# Design review: a minibinder against restriction endonuclease subunit S

The target is restriction endonuclease subunit S from *Mycoplasmoides pneumoniae*, possibly a single domain of it.

Target sequence: MKDICEASHGREINTKYLRENQGIYPVYSSATSNEGEMGRIKTYDFDGEYVTWTTRWSYAGSIYYRNGKFSASSNCGILKVLNKEINPKFLAYALKKEAKKFVNTTSAIPILRTQKVVEIPIDFPP

Starting binder sequence: QESVEELLERFAREAKRVDVTDPAEMRRLGRLAARLQRAMIKEYPEDEFYGLMEEADRIAERLEERVERAQ

Computed backbone of the complex, before any changes:
């Protein structure tokens, strides 16, 4: 995974910021309803195809395919596929099956860190 | 019987005080964190759940920074 993806984290975006900066671009955070969307703001930090994952708490390891203009909170990790031969939608599908197995449950809260997510073994079809 | 607000406040205090190198203290904090999350899910619609989780996430982020520095 390290050879094919660039990984990053979102930034602090809280509910006060959402209220003061309402707009049309989604902000992603924890997963469950609304595919992890916590609100919408006037700006975007990302534009294009990405795979995102929830980093902490009981939803850690939830995976989503994203395509468009969006931002992410600090509870959301972001993968950019760098290898043109790898389909980002397939990566999201494959990670959905595997990511939960790699969540660290020995700390105070469940966590799936960037260093671990890029080490998840994925078999890509030829 | 603790409210979500009381649990969040207790989680904040315990996270600030915890010895991140002590596995027993970290496990106790983990049980408190799990209780907090269950209470939030039970008591709040999803929109409000995300707002409450934001504060809990800030606390968790600072704790993880301390864990990393201790390594």
């Amino acid at each position: 995974m390290k050879d094919i993806c660039e990984a990053s984290h979102g930034r602090e975006i809280n509910t006060k910021y959402l209220r003061e900066n309402q707009g049309i671009y989604p902000v992603y955070s924890s997963a469950t309803s609304n595919e992890g969307e916590m609100g919408r703001i006037k700006t975007y930090d990302f534009d294009g195809e990405y795979v995102t994952w929830t980093t902490r708490w009981s939803y850690a390891g939830s995976i989503y395919y994203r395509n468009g203009k969006f931002s992410a909170s600090s509870n959301c990790g972001i993968l950019k596929v760098l290898n043109k031969e790898i389909n980002p939608k397939f990566l999201a599908y494959a990670l959905k099956k595997e990511a939960k197995k790699f969540v660290n449950t020995t700390s105070a809260i469940p966590i799936l860190r960037t260093q671990k997510v890029v080490e998840i073994p994925i078999d890509f079809p030829p | 019987q603790e409210s979500v607000e009381e649990l969040l406040e207790r989680f904040a205090r315990e996270a600030k005080r915890v010895d991140v190198t002590d596995p027993a203290e970290m496990r106790r904090l983990g049980r408190l964190a799990a209780r907090l999350q269950r209470a939030m899910i039970k008591e709040y619609p999803e929109d409000e759940f995300y707002g409450l989780m934001e504060e809990a996430d800030r606390i968790a982020e600072r704790l993880e920074e301390r864990v990393e520095r201790a390594q």

All structures and binding effects here are computed rather than measured.

## 1. A33L+F49V

The binder's A33, on helix 2, rests against the target's W57, while its F49, on helix 3, has no steady partner. Honestly, the A33L+F49V mutant looks like a step backward in the prediction. It cannot be placed reliably on the target. Leucine may crowd W57, but either change could be responsible.

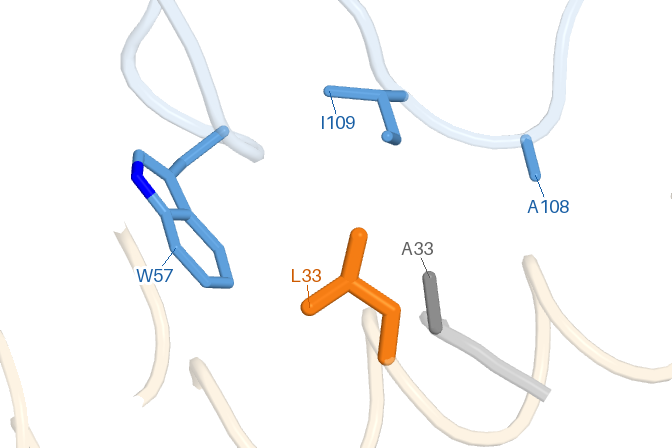
A33L near the target's W57, A108 and I109, with the old side chain gray, the new one orange and target residues blue. Here and below, any dashes link polar atoms that lie close in one sampled model; a bond that most other predictions lack is treated as absent in the text.

## 2. Q37L

On binder helix 2, Q37 touches the target's W57 and hydrogen-bonds to its S58. The Q37L variant is predicted to bind less tightly than the running best. Its placement is uncertain. Leucine cannot make those bonds, though its shorter, branched shape may matter more.

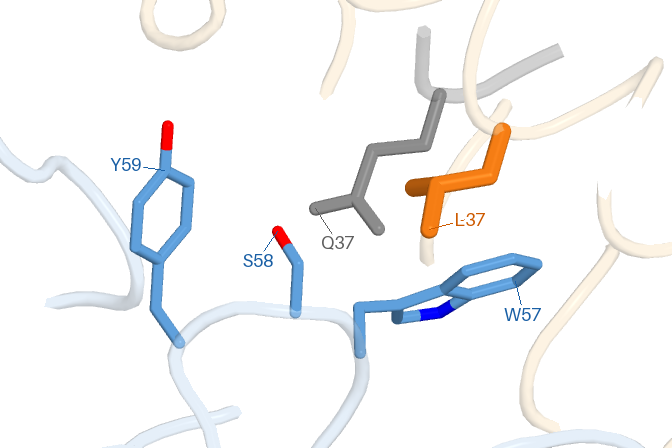
Q37L beside the target's W57, S58 and Y59.

## 3. R58N

The binder's R58, on helix 3, only grazes the target's E12. For the binder carrying R58N, predicted association is on par with the running best, which stays. Asparagine finds no partner, and binder E54 loses a backbone hydrogen bond to target N14. Neither contact seems essential.

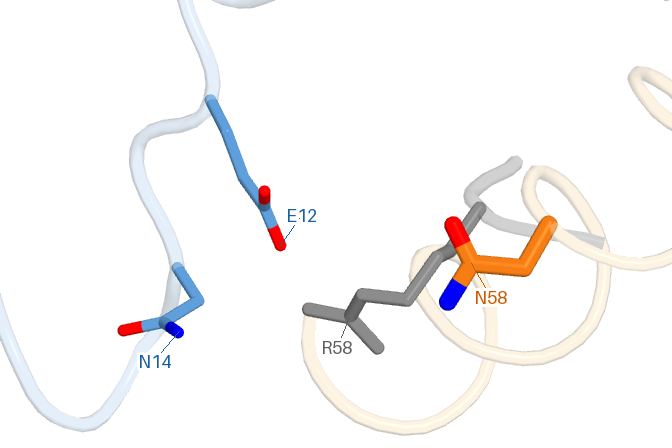
R58N with the target's E12 and N14.

## 4. K42E

K42, on binder helix 2, makes no lasting contact with the target. Given K42E, the model would expect unaltered binding, and the change is dropped. Glutamate also stays clear of the target, which probably explains why the charge reversal is tolerated. Elsewhere, binder E64 gains a salt bridge to target R56.

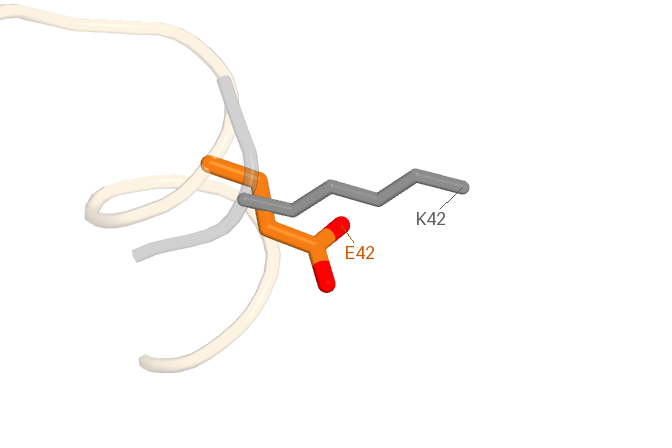
K42E, with no target residue near enough to draw.

## 5. A56Y

The binder's A56, on helix 3, lies against the target's W57. When you put A56Y into the binder, predicted affinity falls. No dependable complex emerges, plausibly because a ring cannot fit where a methyl group meets the tryptophan.

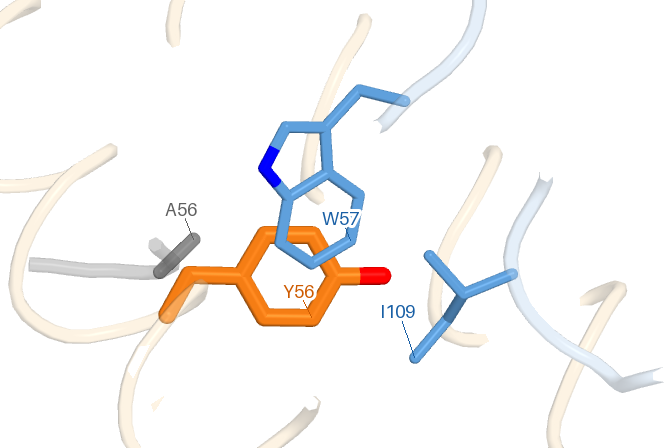
A56Y beside the target's W57 and I109.

## 6. E68Y

Near the end of binder helix 3, E68 forms a salt bridge with the target's R113. Honestly, the modelled E68Y mutant looks like a wash, so glutamate stays. Tyrosine holds no steady contact, suggesting that this bridge contributes little.

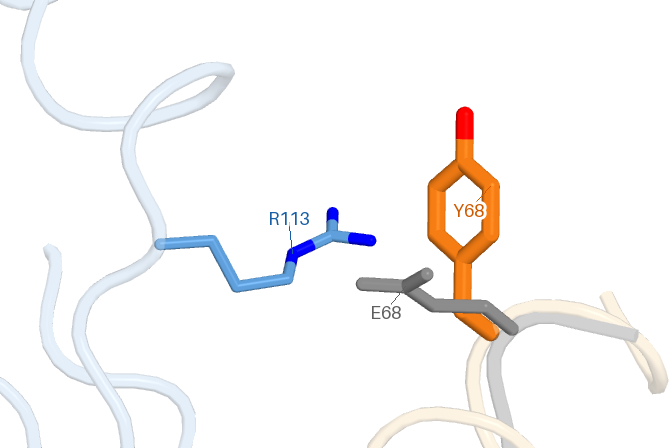
E68Y near the target's R113, with the old binder laid onto the new pose.

## 7. F11N+E54I

F11, on binder helix 1, touches the target's W57, and E54, on binder helix 3, hydrogen-bonds to the target backbone at N14 and T15. The F11N+E54I variant is expected to bind less tightly than the running best. Its bound position is unresolved. Losing either the hydrophobic contact or the hydrogen bonds could explain the decline.

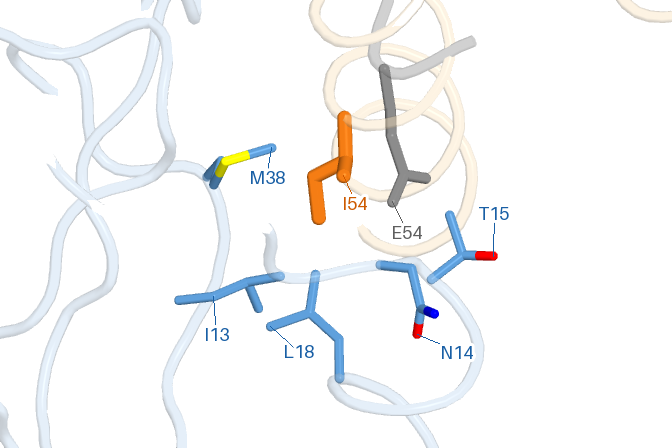
E54I among the target's I13, N14, T15, L18 and M38.

## 8. F11I

This change swaps the binder's F11 ring, which meets target W57, for an aliphatic side chain. For the binder carrying F11I, computed association is on par with the running best, and phenylalanine stays. Hydrophobic character may suffice here, but the pose is too uncertain to show whether isoleucine keeps the contact.

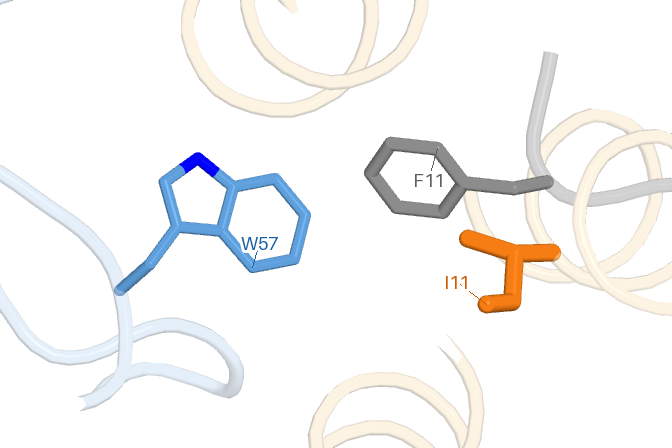
F11I next to the target's W57.

## 9. G30F

G30, on binder helix 2, just brushes the target's A108. Given G30F, the model would expect diminished binding. It finds no convincing pose. Having no side chain may be what lets this part of the helix approach the target loop.

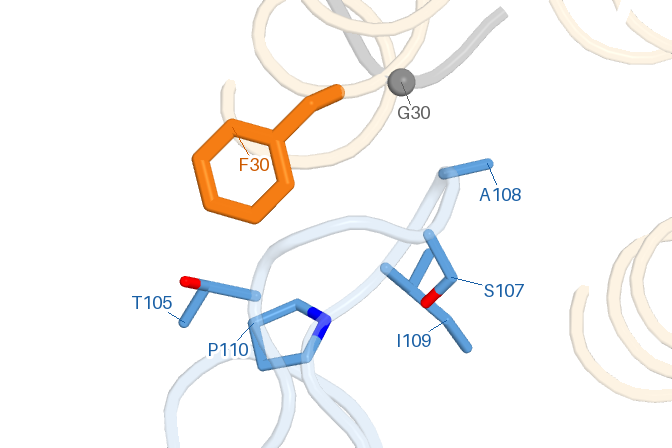
G30F by the target's T105, S107, A108, I109 and P110.

## 10. Q37M+E61L

Binder Q37 hydrogen-bonds to target S58, and binder E61, on helix 3, forms a salt bridge with target R56. When you put Q37M+E61L into the binder, predicted affinity holds, and neither change is kept. Methionine lies along the target's W57, S58 and Y59, and leucine against its R56. Binder A33 loses its W57 contact, and binder E54 its bond to target N14. Nonpolar packing may offset the lost polar bonds, although the two changes could also mask each other.

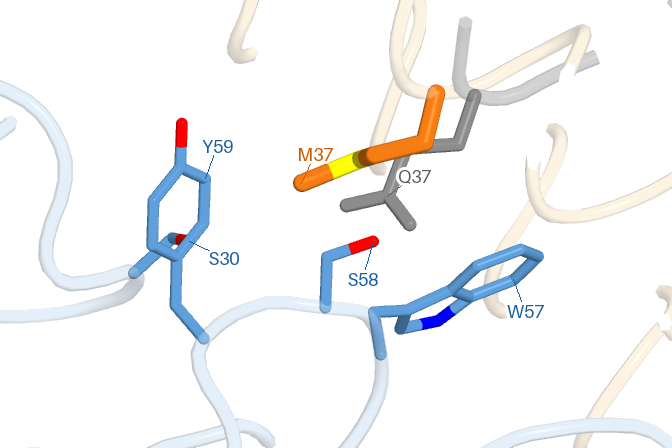
Q37M with the target's S30, W57, S58 and Y59.

## 11. G30Y+E46D

Binder G30 skims target A108, while binder E46, on helix 3, hydrogen-bonds to target S33. Honestly, the G30Y+E46D mutant looks like a step backward as modelled. No reliable arrangement emerges. As with G30F, a ring may crowd the target loop, though the shorter acid could also contribute.

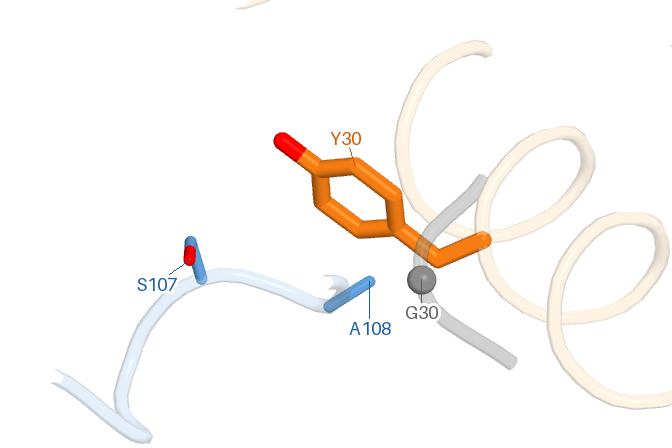
G30Y beside the target's S107 and A108.

## 12. Y50F

On binder helix 3, Y50 leans on the target's M38. The Y50F variant is predicted to bind about as well as the running best, so tyrosine stays. Phenylalanine touches the target's A31 and M38, suggesting that the ring does most of the work in this background. Binder E46 gains a hydrogen bond to target T32, while binder Q37 loses its packing against target S58.

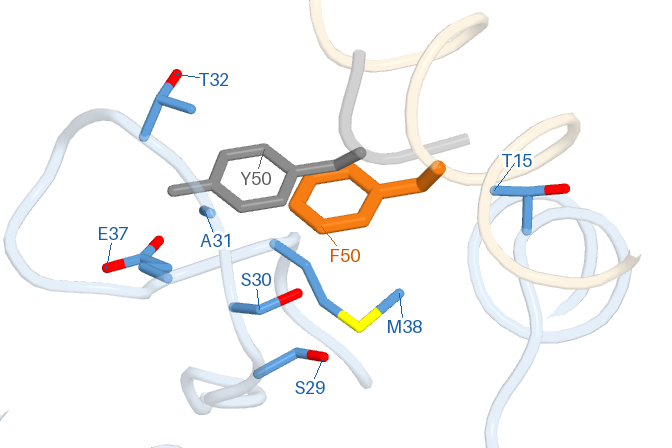
Y50F among target residues including S29, S30, A31, T32 and M38.

## 13. F49Y

This change adds a hydroxyl to the binder's F49, which has no consistent target contact. For the binder carrying F49Y, predicted association is strongly favored over the running best, which it replaces. Tyrosine settles against the target's T32, and the binder's E46 and Y50 both gain hydrogen bonds to that threonine. Binder E64 also bridges to target R56, while binder E54 loses its bond to target N14 and binder A60 leaves target W57.

The more polar ring probably suits this serine- and threonine-rich loop and helps seat its neighbors. The new E46 and E64 contacts each appear in an earlier mutant without benefit, so neither seems sufficient alone.

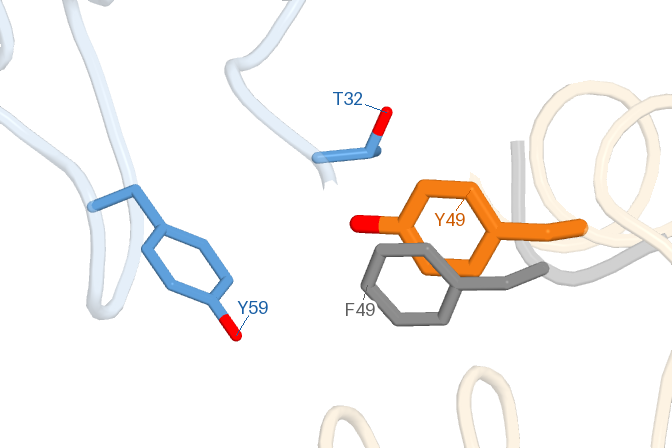
F49Y with the target's T32 and Y59.

## 14. Q37Y+Y50R

Binder Q37 bonds to target S58. Binder Y50 now touches the target's S29, T32 and M38 and hydrogen-bonds to its T32 and S30 backbone. Given Q37Y+Y50R, the model would expect greatly diminished binding. The complex is poorly defined. Bulk at binder position 37, or a flexible cation replacing a well-seated ring, could each be the cause.

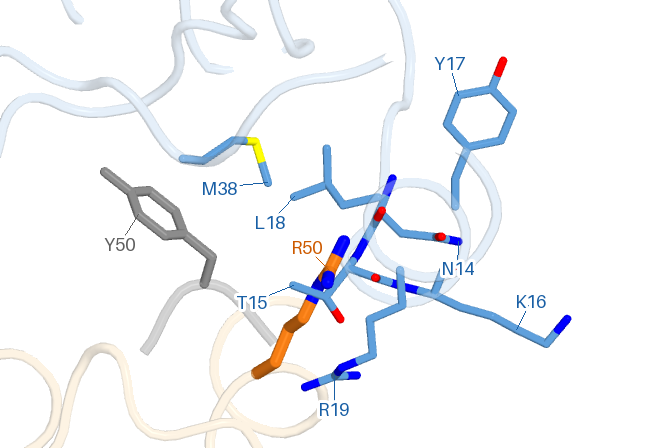
Y50R near target residues including N14, T15, R19 and M38, with the variant laid onto the earlier design's pose.

## 15. D57N

D57, midway along binder helix 3, hydrogen-bonds to the target's W57 and N75. When you put D57N into the binder, predicted affinity falls. Asparagine keeps only the W57 bond. Binder E54 shifts its bonds from target T15 to S74, and binder R58 pairs with target E12. The carboxylate, with two accepting oxygens, probably holds this polar network together better than an amide.

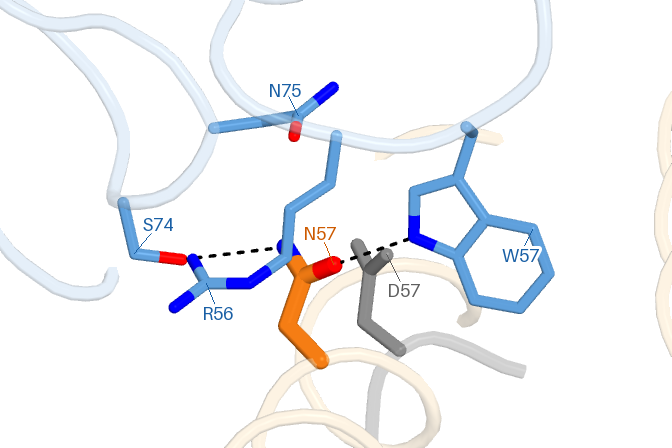
D57N among the target's R56, W57, S74 and N75.

## 16. G51Y

The binder's G51, on helix 3, makes glancing contact with the target's T15. Honestly, the G51Y mutant looks like a large step backward in the prediction. Tyrosine still only grazes T15, while binder F11 loses contact with target I109 and binder E46 loses its bond to target T32. The ring may shift the whole binder, but these contacts hardly explain so large a drop.

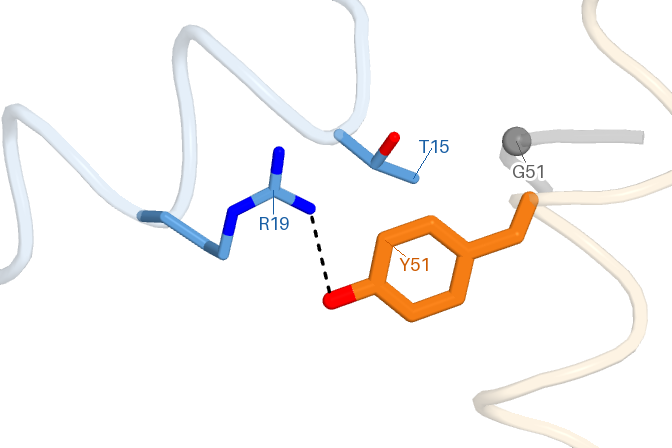
G51Y near the target's T15 and R19.

## 17. E61D

The binder's E61 forms a salt bridge with the target's R56. The E61D variant is predicted to bind more tightly than the running best, and is carried forward. Aspartate keeps the bridge and binder D57 gains its own to R56, although binder Y50 loses its bond to target T32. The shorter acid may let the arginine sit within reach of both aspartates.

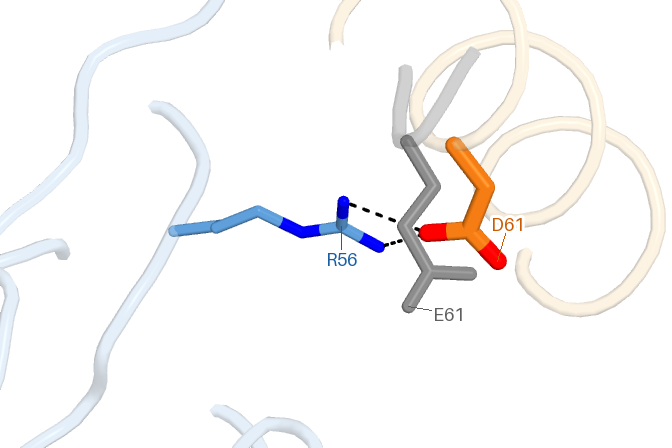
E61D beside the target's R56.

## 18. E46L+D47E

Early in binder helix 3, E46 hydrogen-bonds to the target's T32 and S33, while the binder's D47 has no regular partner. For the binder carrying E46L+D47E, predicted association is favored over the running best, and both changes are kept. Leucine rests on the target's N34, and the new glutamate just reaches its T15 and R19. Added packing or attraction to the arginine may help, but no mutant separates the two.

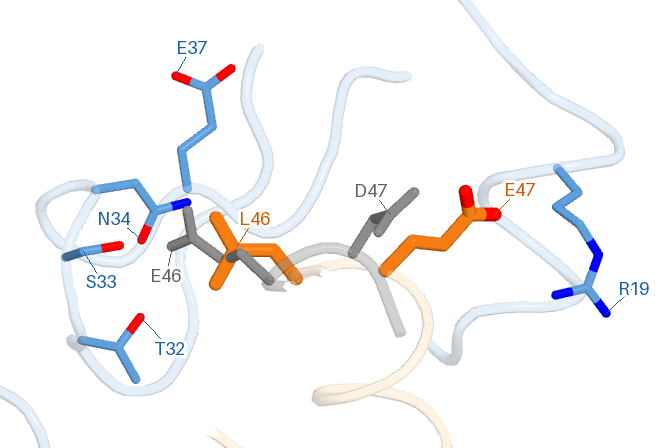
E46L+D47E with the target's R19, T32, S33, N34 and E37.

## 19. E64D

On binder helix 3, E64 forms salt bridges with the target's R56 and R113. Given E64D, the model would expect diminished binding, so glutamate stays. Aspartate keeps only the R56 bridge and is presumably too short to span both arginines.

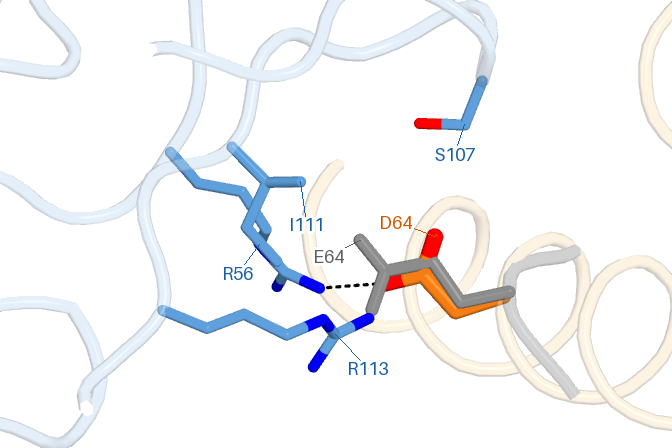
E64D near the target's R56, S107, I111 and R113.

## The resulting design

The overall best is E46L+D47E+F49Y+E61D, predicted to bind far better than the starting design, with a confidently modelled interface.

Final binder sequence: QESVEELLERFAREAKRVDVTDPAEMRRLGRLAARLQRAMIKEYPLEEYYGLMEEADRIADRLEERVERAQ

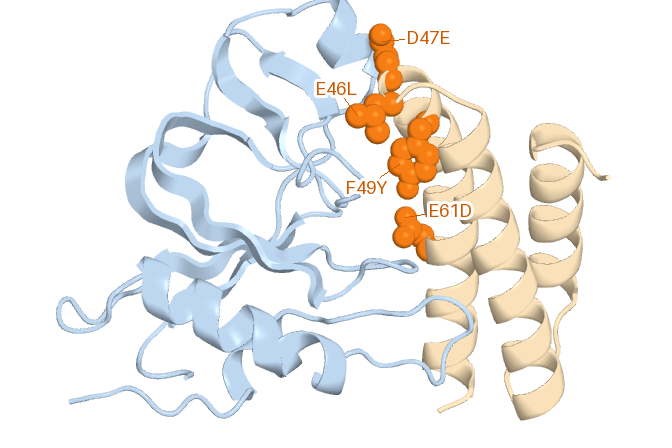
The whole final complex, with the target pale blue, the binder pale orange and the side chains that differ from the start as orange spheres.

## What this target wants

The predictions favor a close hydrophobic fit around the target's W57, supplied by the binder's F11, M53 and a small A56. Binder M26 and L29 cover target A108, though they and M53 are never varied. Binder position 37 seems to prefer a long, flexible side chain such as glutamine.

At the target's S29–N34 loop, the predictions favor tyrosine at binder position 49, which gives the largest gain, an aromatic ring at 50, and L46 together with E47.

They also favor acids of suitable length along binder helix 3: aspartates at 57 and 61 facing target R56, and glutamate at 64 reaching both R56 and R113. Binder E54 hydrogen-bonds to target T15, but its contribution is not isolated. Binder positions 42, 58 and 68 tolerate the changes tried.

The predictions argue against large rings at binder positions 30, 51 and 56, neutralizing D57 and shortening E64, and against leucine at 37. Extra bulk at binder position 33 and arginine at 50 are also suspect, though each is tested only alongside another change.